# Editing a minibinder against a Serratia plymuthica virulence factor

The target, a virulence factor from Serratia plymuthica: MQLDYELKKDKRKILYEKGEELIYLYIKWAKYVSMFQTQNIQLLKGDLTESVALKVRSETSENIDHDRVLALIHAYFPEIKVQFDVADKYRSEAVMAYFAFKAGSKSKSDTLDAIHENADLFDREVKVFNEKLSEILKVNN

The starting binder, 76 residues long: MADSSDLKAVREAAEDLANSSDEKKGFAKLISALKKLFDDAEDRIEAIKLIKEIKKEYKLSPEISDALDLVEEGFI

Here is the predicted structure of the unmutated complex.
């Protein structure tokens, strides 16, 4: 009885700590993604150079730990994987639209539309992810 | 897990690009191949490693090399 209570209490503490870590890392990743898409829009409009964009990306990406985010999801919060994958798909579509433009496969106008649409959908899905993870943490506490 | 055929398609596109006189067409093919890896978050480490290997193995123009630097950061 007492040992079972202590083990259950320890499990709740671990999940809360891992959930806080996941939220922290996910928000940092989401901010980097939003900055990346903003820069791609600026690059398309001629308001930013590639050398400046790459410098900022390289400096910011050093603090992003995508592998740890996936590890935390797989190990502790597998139920949130769907929301992560949806957000990541919108990121992918926006990034690849820019590089399709660079490759000559997409017009500037279509590229701007694709980046704006997918970046907006990404930001909405980030809110969904954060809300669902917060609900999971409340239920388990 | 990354499909070995998806990884192979990227390497073949990179080799074709390095040997092609039409850099825009070659880059478009490489980006198309990379998209399959880029759409799957589980493949991210392998995709980053592959881009780094491509930049080392092939003599690409500065414009293409800089574009791949920007692509690599998109996998973060």
């Amino acid at each position: 009885m007492q040992l079972d209570y202590e083990l259950k209490k320890d499990k709740r503490k671990i999940l809360y700590e891992k959930g806080e870590e996941l939220i922290y890392l996910y928000i940092k990743w989401a901010k980097y993604v939003s900055m990346f898409q903003t820069q791609n829009i600026q690059l398309l409009k001629g308001d930013l150079t590639e050398s400046v964009a790459l410098k900022v990306r390289s400096e910011t990406s050093e603090n992003i730990d995508h592998d740890r985010v996936l590890a935390l999801i797989h190990a502790y919060f597998p139920e949130i994987k769907v929301q992560f994958d949806v957000a990541d798909k919108y990121r992918s579509e926006a990034v690849m639209a820019y590089f399709a433009f660079k490759a000559g496969s997409k017009s500037k106008s279509d590229t701007l539309d694709a980046i704006h649409e997918n970046a907006d959908l990404f930001d909405r899905e980030v809110k969904v992810f954060n809300e669902k993870l917060s609900e999971i943490l409340k239920v388990n506490n | 897990m990354a499909d070995s055929s998806d990884l192979k398609a990227v390497r073949e596109a990179a080799e074709d690009l390095a040997n092609s006189s039409d850099e825009k067409k070659g880059f478009a093919k490489l980006i198309s191949a990379l998209k399959k890896l880029f759409d799957d978050a589980e493949d991210r480490i392998e995709a980053i490693k592959l881009i780094k290997e491509i930049k080392k193995e092939y003599k690409l123009s500065p414009e293409i090399s800089d574009a791949l630097d920007l692509v690599e950061e998109g996998f973060i």

The site is mostly helical. Target Met96 and Phe99 offer a greasy surface to binder helix 2, while target His66, Asp67, His74, Lys81 and Asp88 form a polar patch opposite helix 3. Binder helix 4 and its tail run past target Phe99, Leu54, Arg57 and Tyr32. All structures and binding effects here are computed, not measured.

## Helices 2 and 3 and the tail

Assume p.Glu42Ala is introduced into the starting binder. Is binding predicted to drop? Yes, it is. Binder Glu42, on helix 3, hydrogen-bonds to target His74 and forms a salt bridge with target Lys81. Alanine can do neither, which probably explains the loss, although the variant yields no reliable structure.

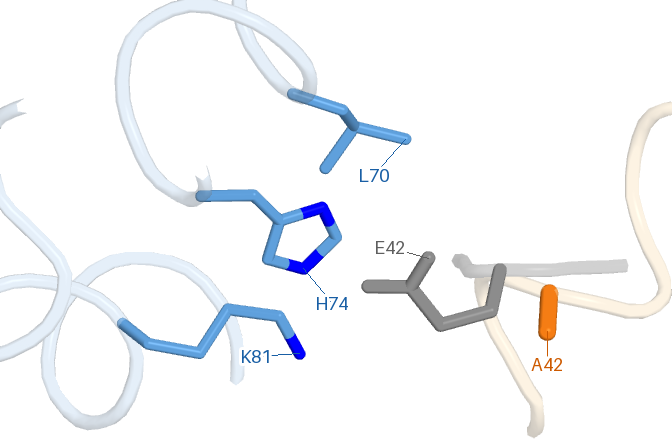
The p.Glu42Ala edit, with the old side chain gray, the new one orange, and target Leu70, His74 and Lys81 blue. These views use one predicted model apiece and draw its polar contacts as dashes; a bond that most other predictions lack is treated as absent in the text.

What do p.Phe38Tyr and p.Asp39Ser, both on helix 2, do to target engagement? They probably weaken it. Binder Phe38 rests against target Met96, and binder Asp39 hydrogen-bonds to target Ser92. A more polar ring or a shorter reach could hurt, but the variant cannot be placed with confidence.

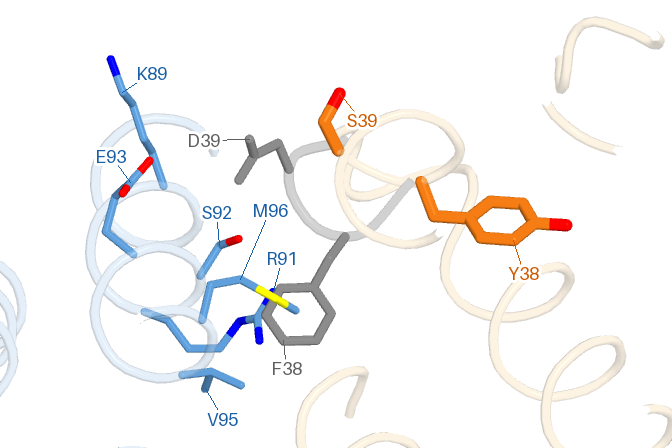
The p.Phe38Tyr and p.Asp39Ser edits beside target Ser92, Glu93 and Met96.

Is binding diminished by p.Ile31Leu, p.Ala41Gly and p.Ile76Leu? Yes, predicted binding is diminished. Binder Ile31 meets target Phe99, and the terminal Ile76 meets target Ser61 and Ile64. Leucine branches differently, and glycine may loosen helix 3, but without a dependable structure these remain guesses.

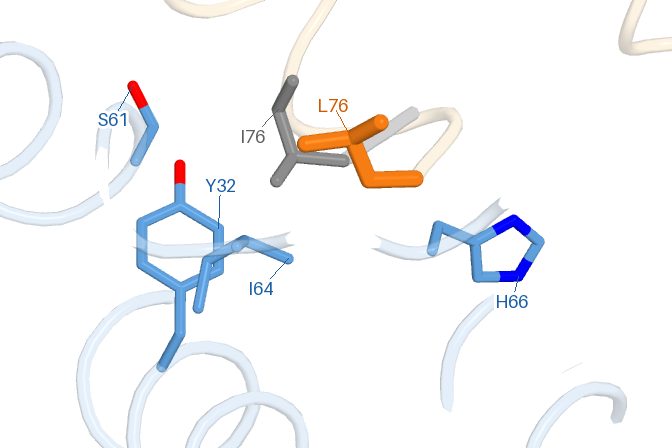
The p.Ile76Leu edit among target Tyr32, Ser61, Ile64 and His66.

Do p.Ile45Val and p.Ile76Glu reduce affinity? Yes, they are predicted to. Valine shortens a side chain that leans on target Asp67, and glutamate would bring charge beside the hydrophobic target Ile64. Either might be costly; how this variant sits is uncertain.

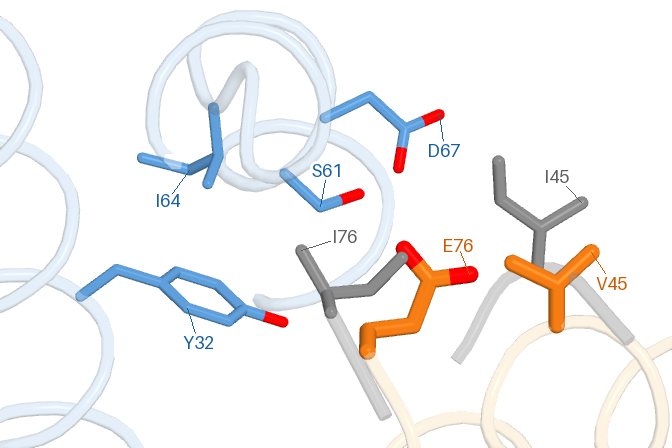
The p.Ile76Glu and p.Ile45Val edits with target Tyr32, Ser61, Ile64 and Asp67.

Does a variant with p.Lys24Leu, p.Glu42Ser and p.Asp66Ile bind more tightly or more loosely than the running best? Far more loosely, by prediction, and with no trustworthy structure. Binder Lys24 originally touches target Ala103, while binder Asp66 has no steady partner. Losing the binder's Glu42 again plausibly contributes, but the other edits may add to the damage.

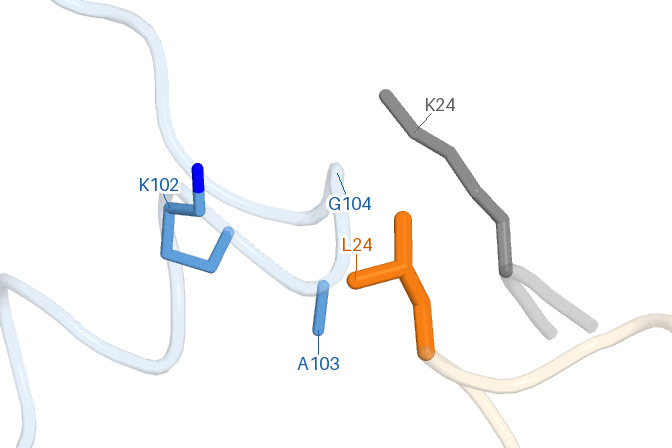
The p.Lys24Leu edit near target Lys102, Ala103 and Gly104.

## Around target Ser92 and Tyr32

Is the variant with p.Ala41Pro, p.Glu73Tyr and p.Phe75Tyr better, worse or tied? It is predicted to be far better, and replaces the starting design as the running best. On helix 4, binder Phe75 only grazes target Arg91, whereas Tyr75 lies across target Arg91, Ser92, Val95 and Met96 and hydrogen-bonds to Ser92. Binder Tyr73 gives up glutamate's side-chain hydrogen bonds to target Tyr32 and Ser61, but covers target Leu54, Arg57, Ser58 and Ser61 and bonds to Ser58. On helix 3, binder Pro41 settles against target Asp88.

Tyrosine seems suited to these surfaces, offering a ring for packing and a hydroxyl for a nearby serine. This round cannot divide the credit among the edits.

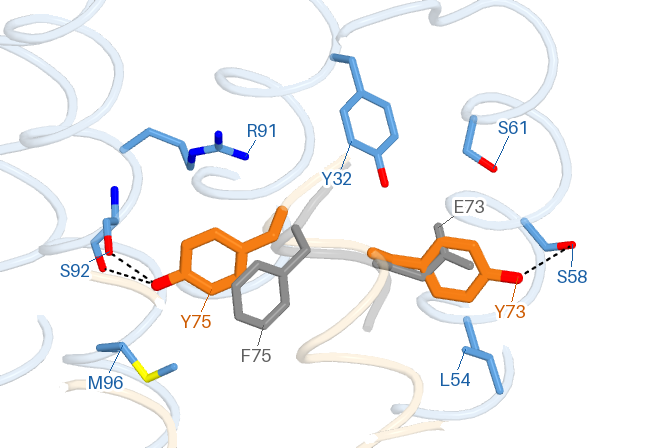
The p.Glu73Tyr and p.Phe75Tyr edits with target Tyr32, Leu54, Ser58, Arg91, Ser92 and Met96.

Suppose p.Asp39Asn is added. Is binding predicted to drop? No, it is predicted to rise, and the edit is kept. Binder Asp39 sits near target Glu93, another negative charge. Asparagine makes no steady contact, so the likely benefit is relief from repulsion. Binder Glu42 also regains its hydrogen bond to target His74, lost in the previous round.

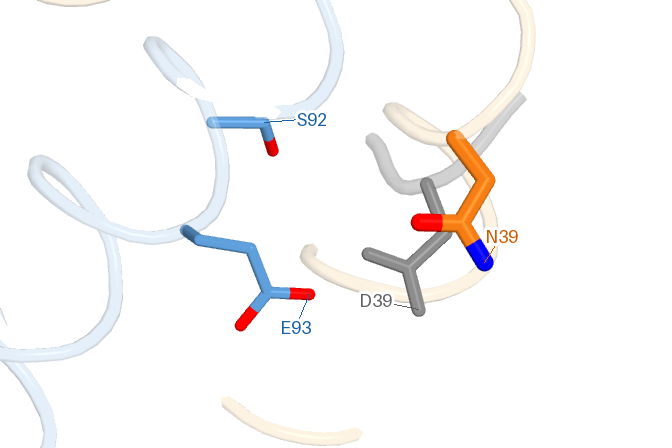
The p.Asp39Asn edit beside target Ser92 and Glu93.

What follows for engagement from p.Leu34Pro, p.Leu70Ala and p.Ile76His? It is expected to be much weaker. On helix 4, alanine gives up binder Leu70's packing against target Glu50, Leu54 and Phe99. Binder His76 gains hydrogen bonding to target His66 but loses target Ile64. Proline within helix 2 may also disturb the fold.

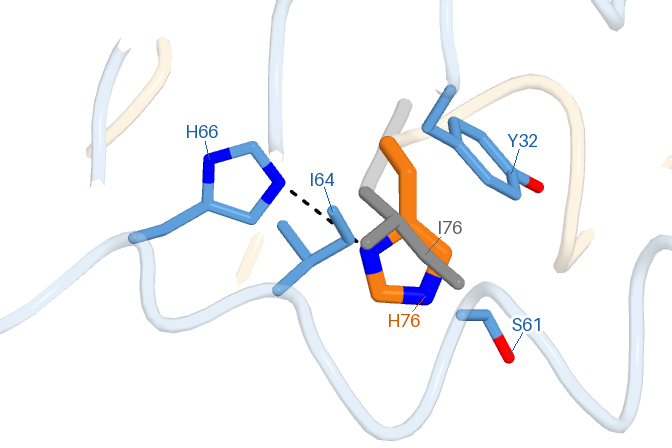
The p.Ile76His edit among target Tyr32, Ser61, Ile64 and His66.

## Around target Phe99

Is binding diminished in the variant with p.Ala67Asn and p.Val71Leu? No, predicted binding is enhanced, and both helix 4 edits join the running best. Binder Asn67 rests on target Phe99, which alanine scarcely reaches. Binder Leu71 keeps valine's contact with that ring and extends to target Met96. Fuller coverage of this greasy surface probably helps, though neither edit is tested alone.

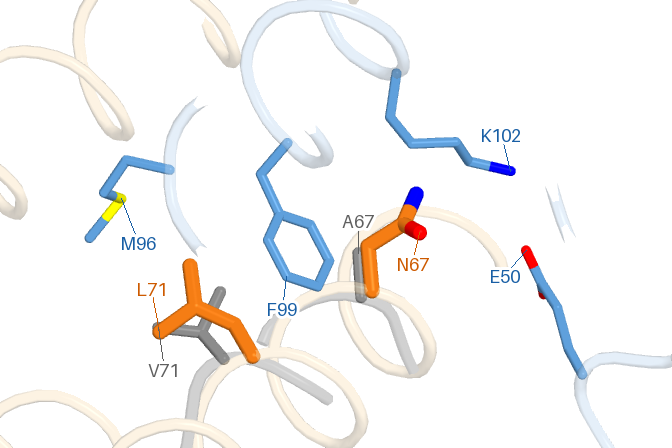
The p.Val71Leu and p.Ala67Asn edits with target Glu50, Met96, Phe99 and Lys102.

Do p.Phe27Tyr, p.Leu71Ala and p.Ile76Gln reduce affinity? Yes, computed affinity falls sharply. Binder Tyr27 loses phenylalanine's close fit against target Lys102 and Ala103, binder Ala71 no longer reaches target Met96, and binder Gln76 lets go of target Ile64. Each edit sheds packing, so all may contribute.

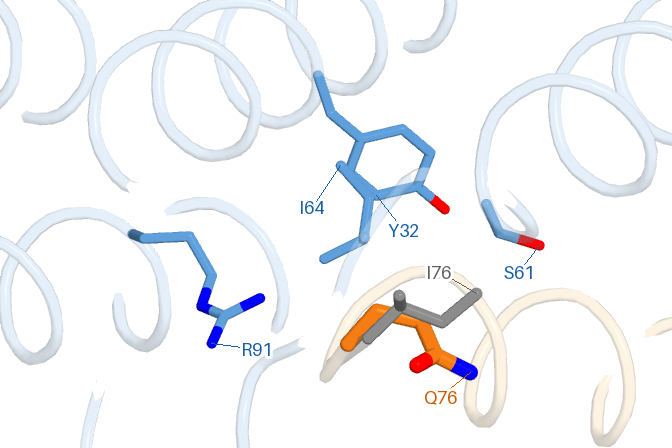
The p.Ile76Gln edit among target Tyr32, Ser61, Ile64 and Arg91.

## The charged contacts and helix 4

Would p.Asn39Tyr, p.Glu42Lys and p.Ile45Ala make binding tighter or looser than in the running best? Looser, by prediction. Binder Lys42 loses glutamate's links to target His74 and Lys81, and the latter may repel it. Binder Ala45 falls short of target Asp67, and binder Tyr39 finds no steady partner to compensate.

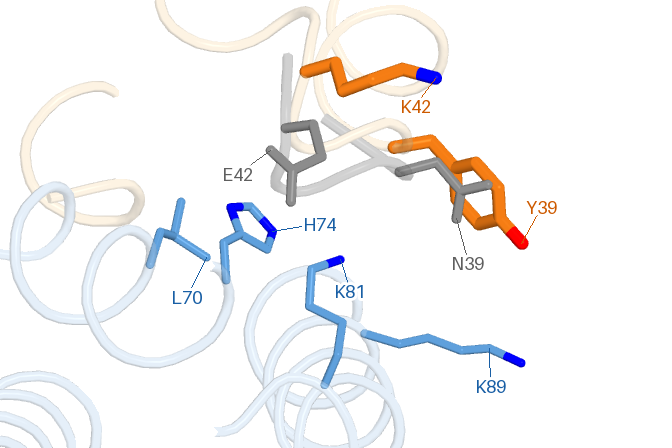
The p.Glu42Lys and p.Asn39Tyr edits with target His74, Lys81 and Lys89.

How would you tag p.Lys35Ser, p.Leu70Gln and p.Tyr75Phe together: better, worse or tie? The prediction is worse. Serine removes binder Lys35's salt bridge to target Glu93, and binder Phe75 keeps its packing but lacks the hydroxyl for target Ser92. Binder Gln70 hydrogen-bonds to target Arg57 while losing target Glu50. The missing polar links may outweigh the gains.

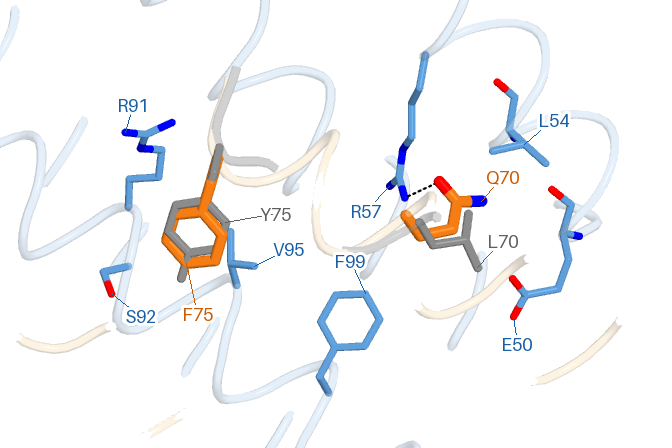
The p.Leu70Gln and p.Tyr75Phe edits with target Leu54, Arg57, Ser92 and Phe99.

Assume p.Pro62Glu, p.Leu70Ser and p.Tyr75Phe are introduced. Is binding predicted to drop? Yes. Binder position 62 has no steady target contact either way. Of leucine's partners, binder Ser70 keeps only target Phe99, and binder Phe75 again lacks the bond to target Ser92. Both losses are plausible causes.

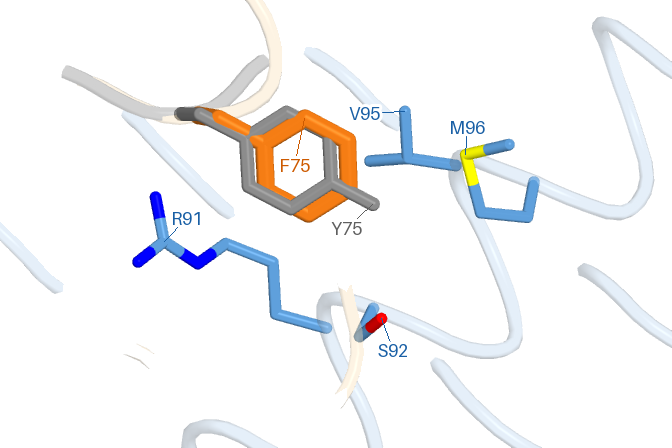
The p.Tyr75Phe edit beside target Arg91, Ser92, Val95 and Met96.

What would you predict for engagement with p.Lys35Pro, p.Asn39Ser and p.Ile45Glu? It is probably weaker. Binder Pro35 still touches target Met96, but forfeits the salt bridge to target Glu93 and may strain helix 2. Binder Glu45 loses contact with target Asp67, perhaps through repulsion, while binder Ser39 holds nothing steadily.

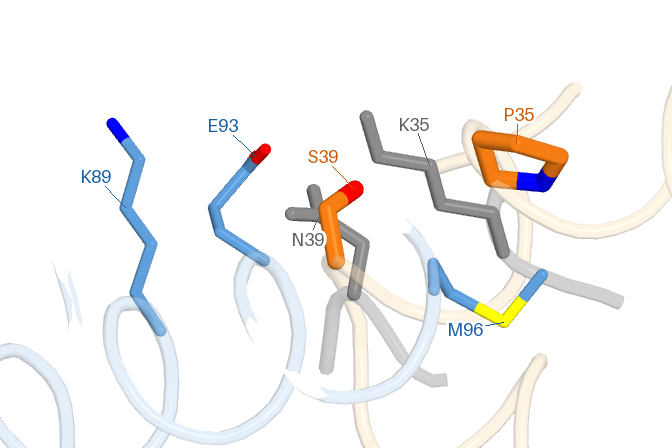
The p.Lys35Pro and p.Asn39Ser edits near target Lys89, Glu93 and Met96.

## Around target Phe36 and Val95

Is binding diminished by p.Phe27Tyr and p.Gly74Glu? Yes, modelled binding is greatly diminished. Binder Gly74, on helix 4, bonds to target Arg91 through its backbone. Glutamate keeps that bond and adds packing with target Phe36 and Val95, a hydrogen bond to target Asn40 and a salt bridge to target Arg57. However, binder Tyr27 loses target Lys102, and binder Arg44 trades target His66 and Asp67 for Asp88. The added bulk may shift the binder's seating.

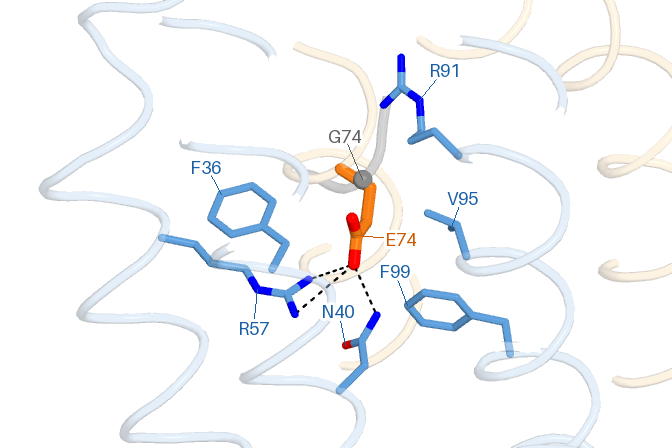
The p.Gly74Glu edit among target Phe36, Asn40, Arg57, Arg91 and Val95.

Does p.Gly74Leu alone reduce affinity? Yes, predicted affinity falls steeply. Leucine touches target Phe36, Arg57, Val95 and Phe99, while binder Leu71 loses target Met96. These contacts hardly explain so large a loss. Since charged and greasy replacements both fare badly, the position may need glycine's small size or backbone freedom.

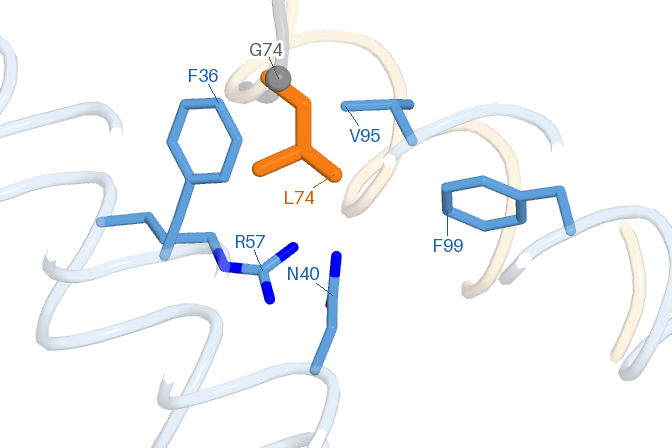
The p.Gly74Leu edit among target Phe36, Asn40, Arg57, Val95 and Phe99.

## The whole interface

The best design is predicted to bind far better than the start, and carries p.Asp39Asn, p.Ala41Pro, p.Ala67Asn, p.Val71Leu, p.Glu73Tyr and p.Phe75Tyr.

Its sequence: MADSSDLKAVREAAEDLANSSDEKKGFAKLISALKKLFNDPEDRIEAIKLIKEIKKEYKLSPEISDNLDLLEYGYI

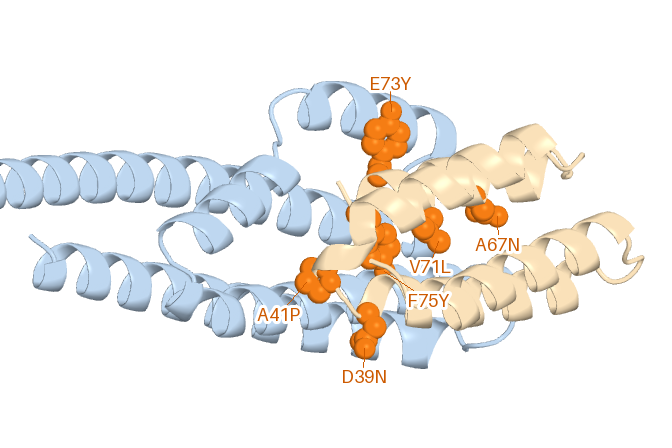
The final complex, with the target pale blue, the binder pale orange and side chains that differ from the start as orange spheres.

The predictions favor a binder whose helix 4 and tail carry much of the interface: tyrosines at 73 and 75, leucines at 70 and 71 with Asn67 over target Phe99, and Ile76 against target Ile64. Binder Phe27, Ile31 and Phe38 add nonpolar packing, and Pro41 and Ile45 support it from helix 3. Most of these preferences come from combined edits.

Single edits give firmer support to Gly74, to Glu42 facing target His74 and Lys81, and to neutral asparagine over aspartate at 39. Binder Lys35 appears to suit target Glu93. The predictions argue against acids beside target acids, prolines within helix 2, trimming the packing leucines, a polar residue at 76 and a bulky one at 74, even when it adds contacts.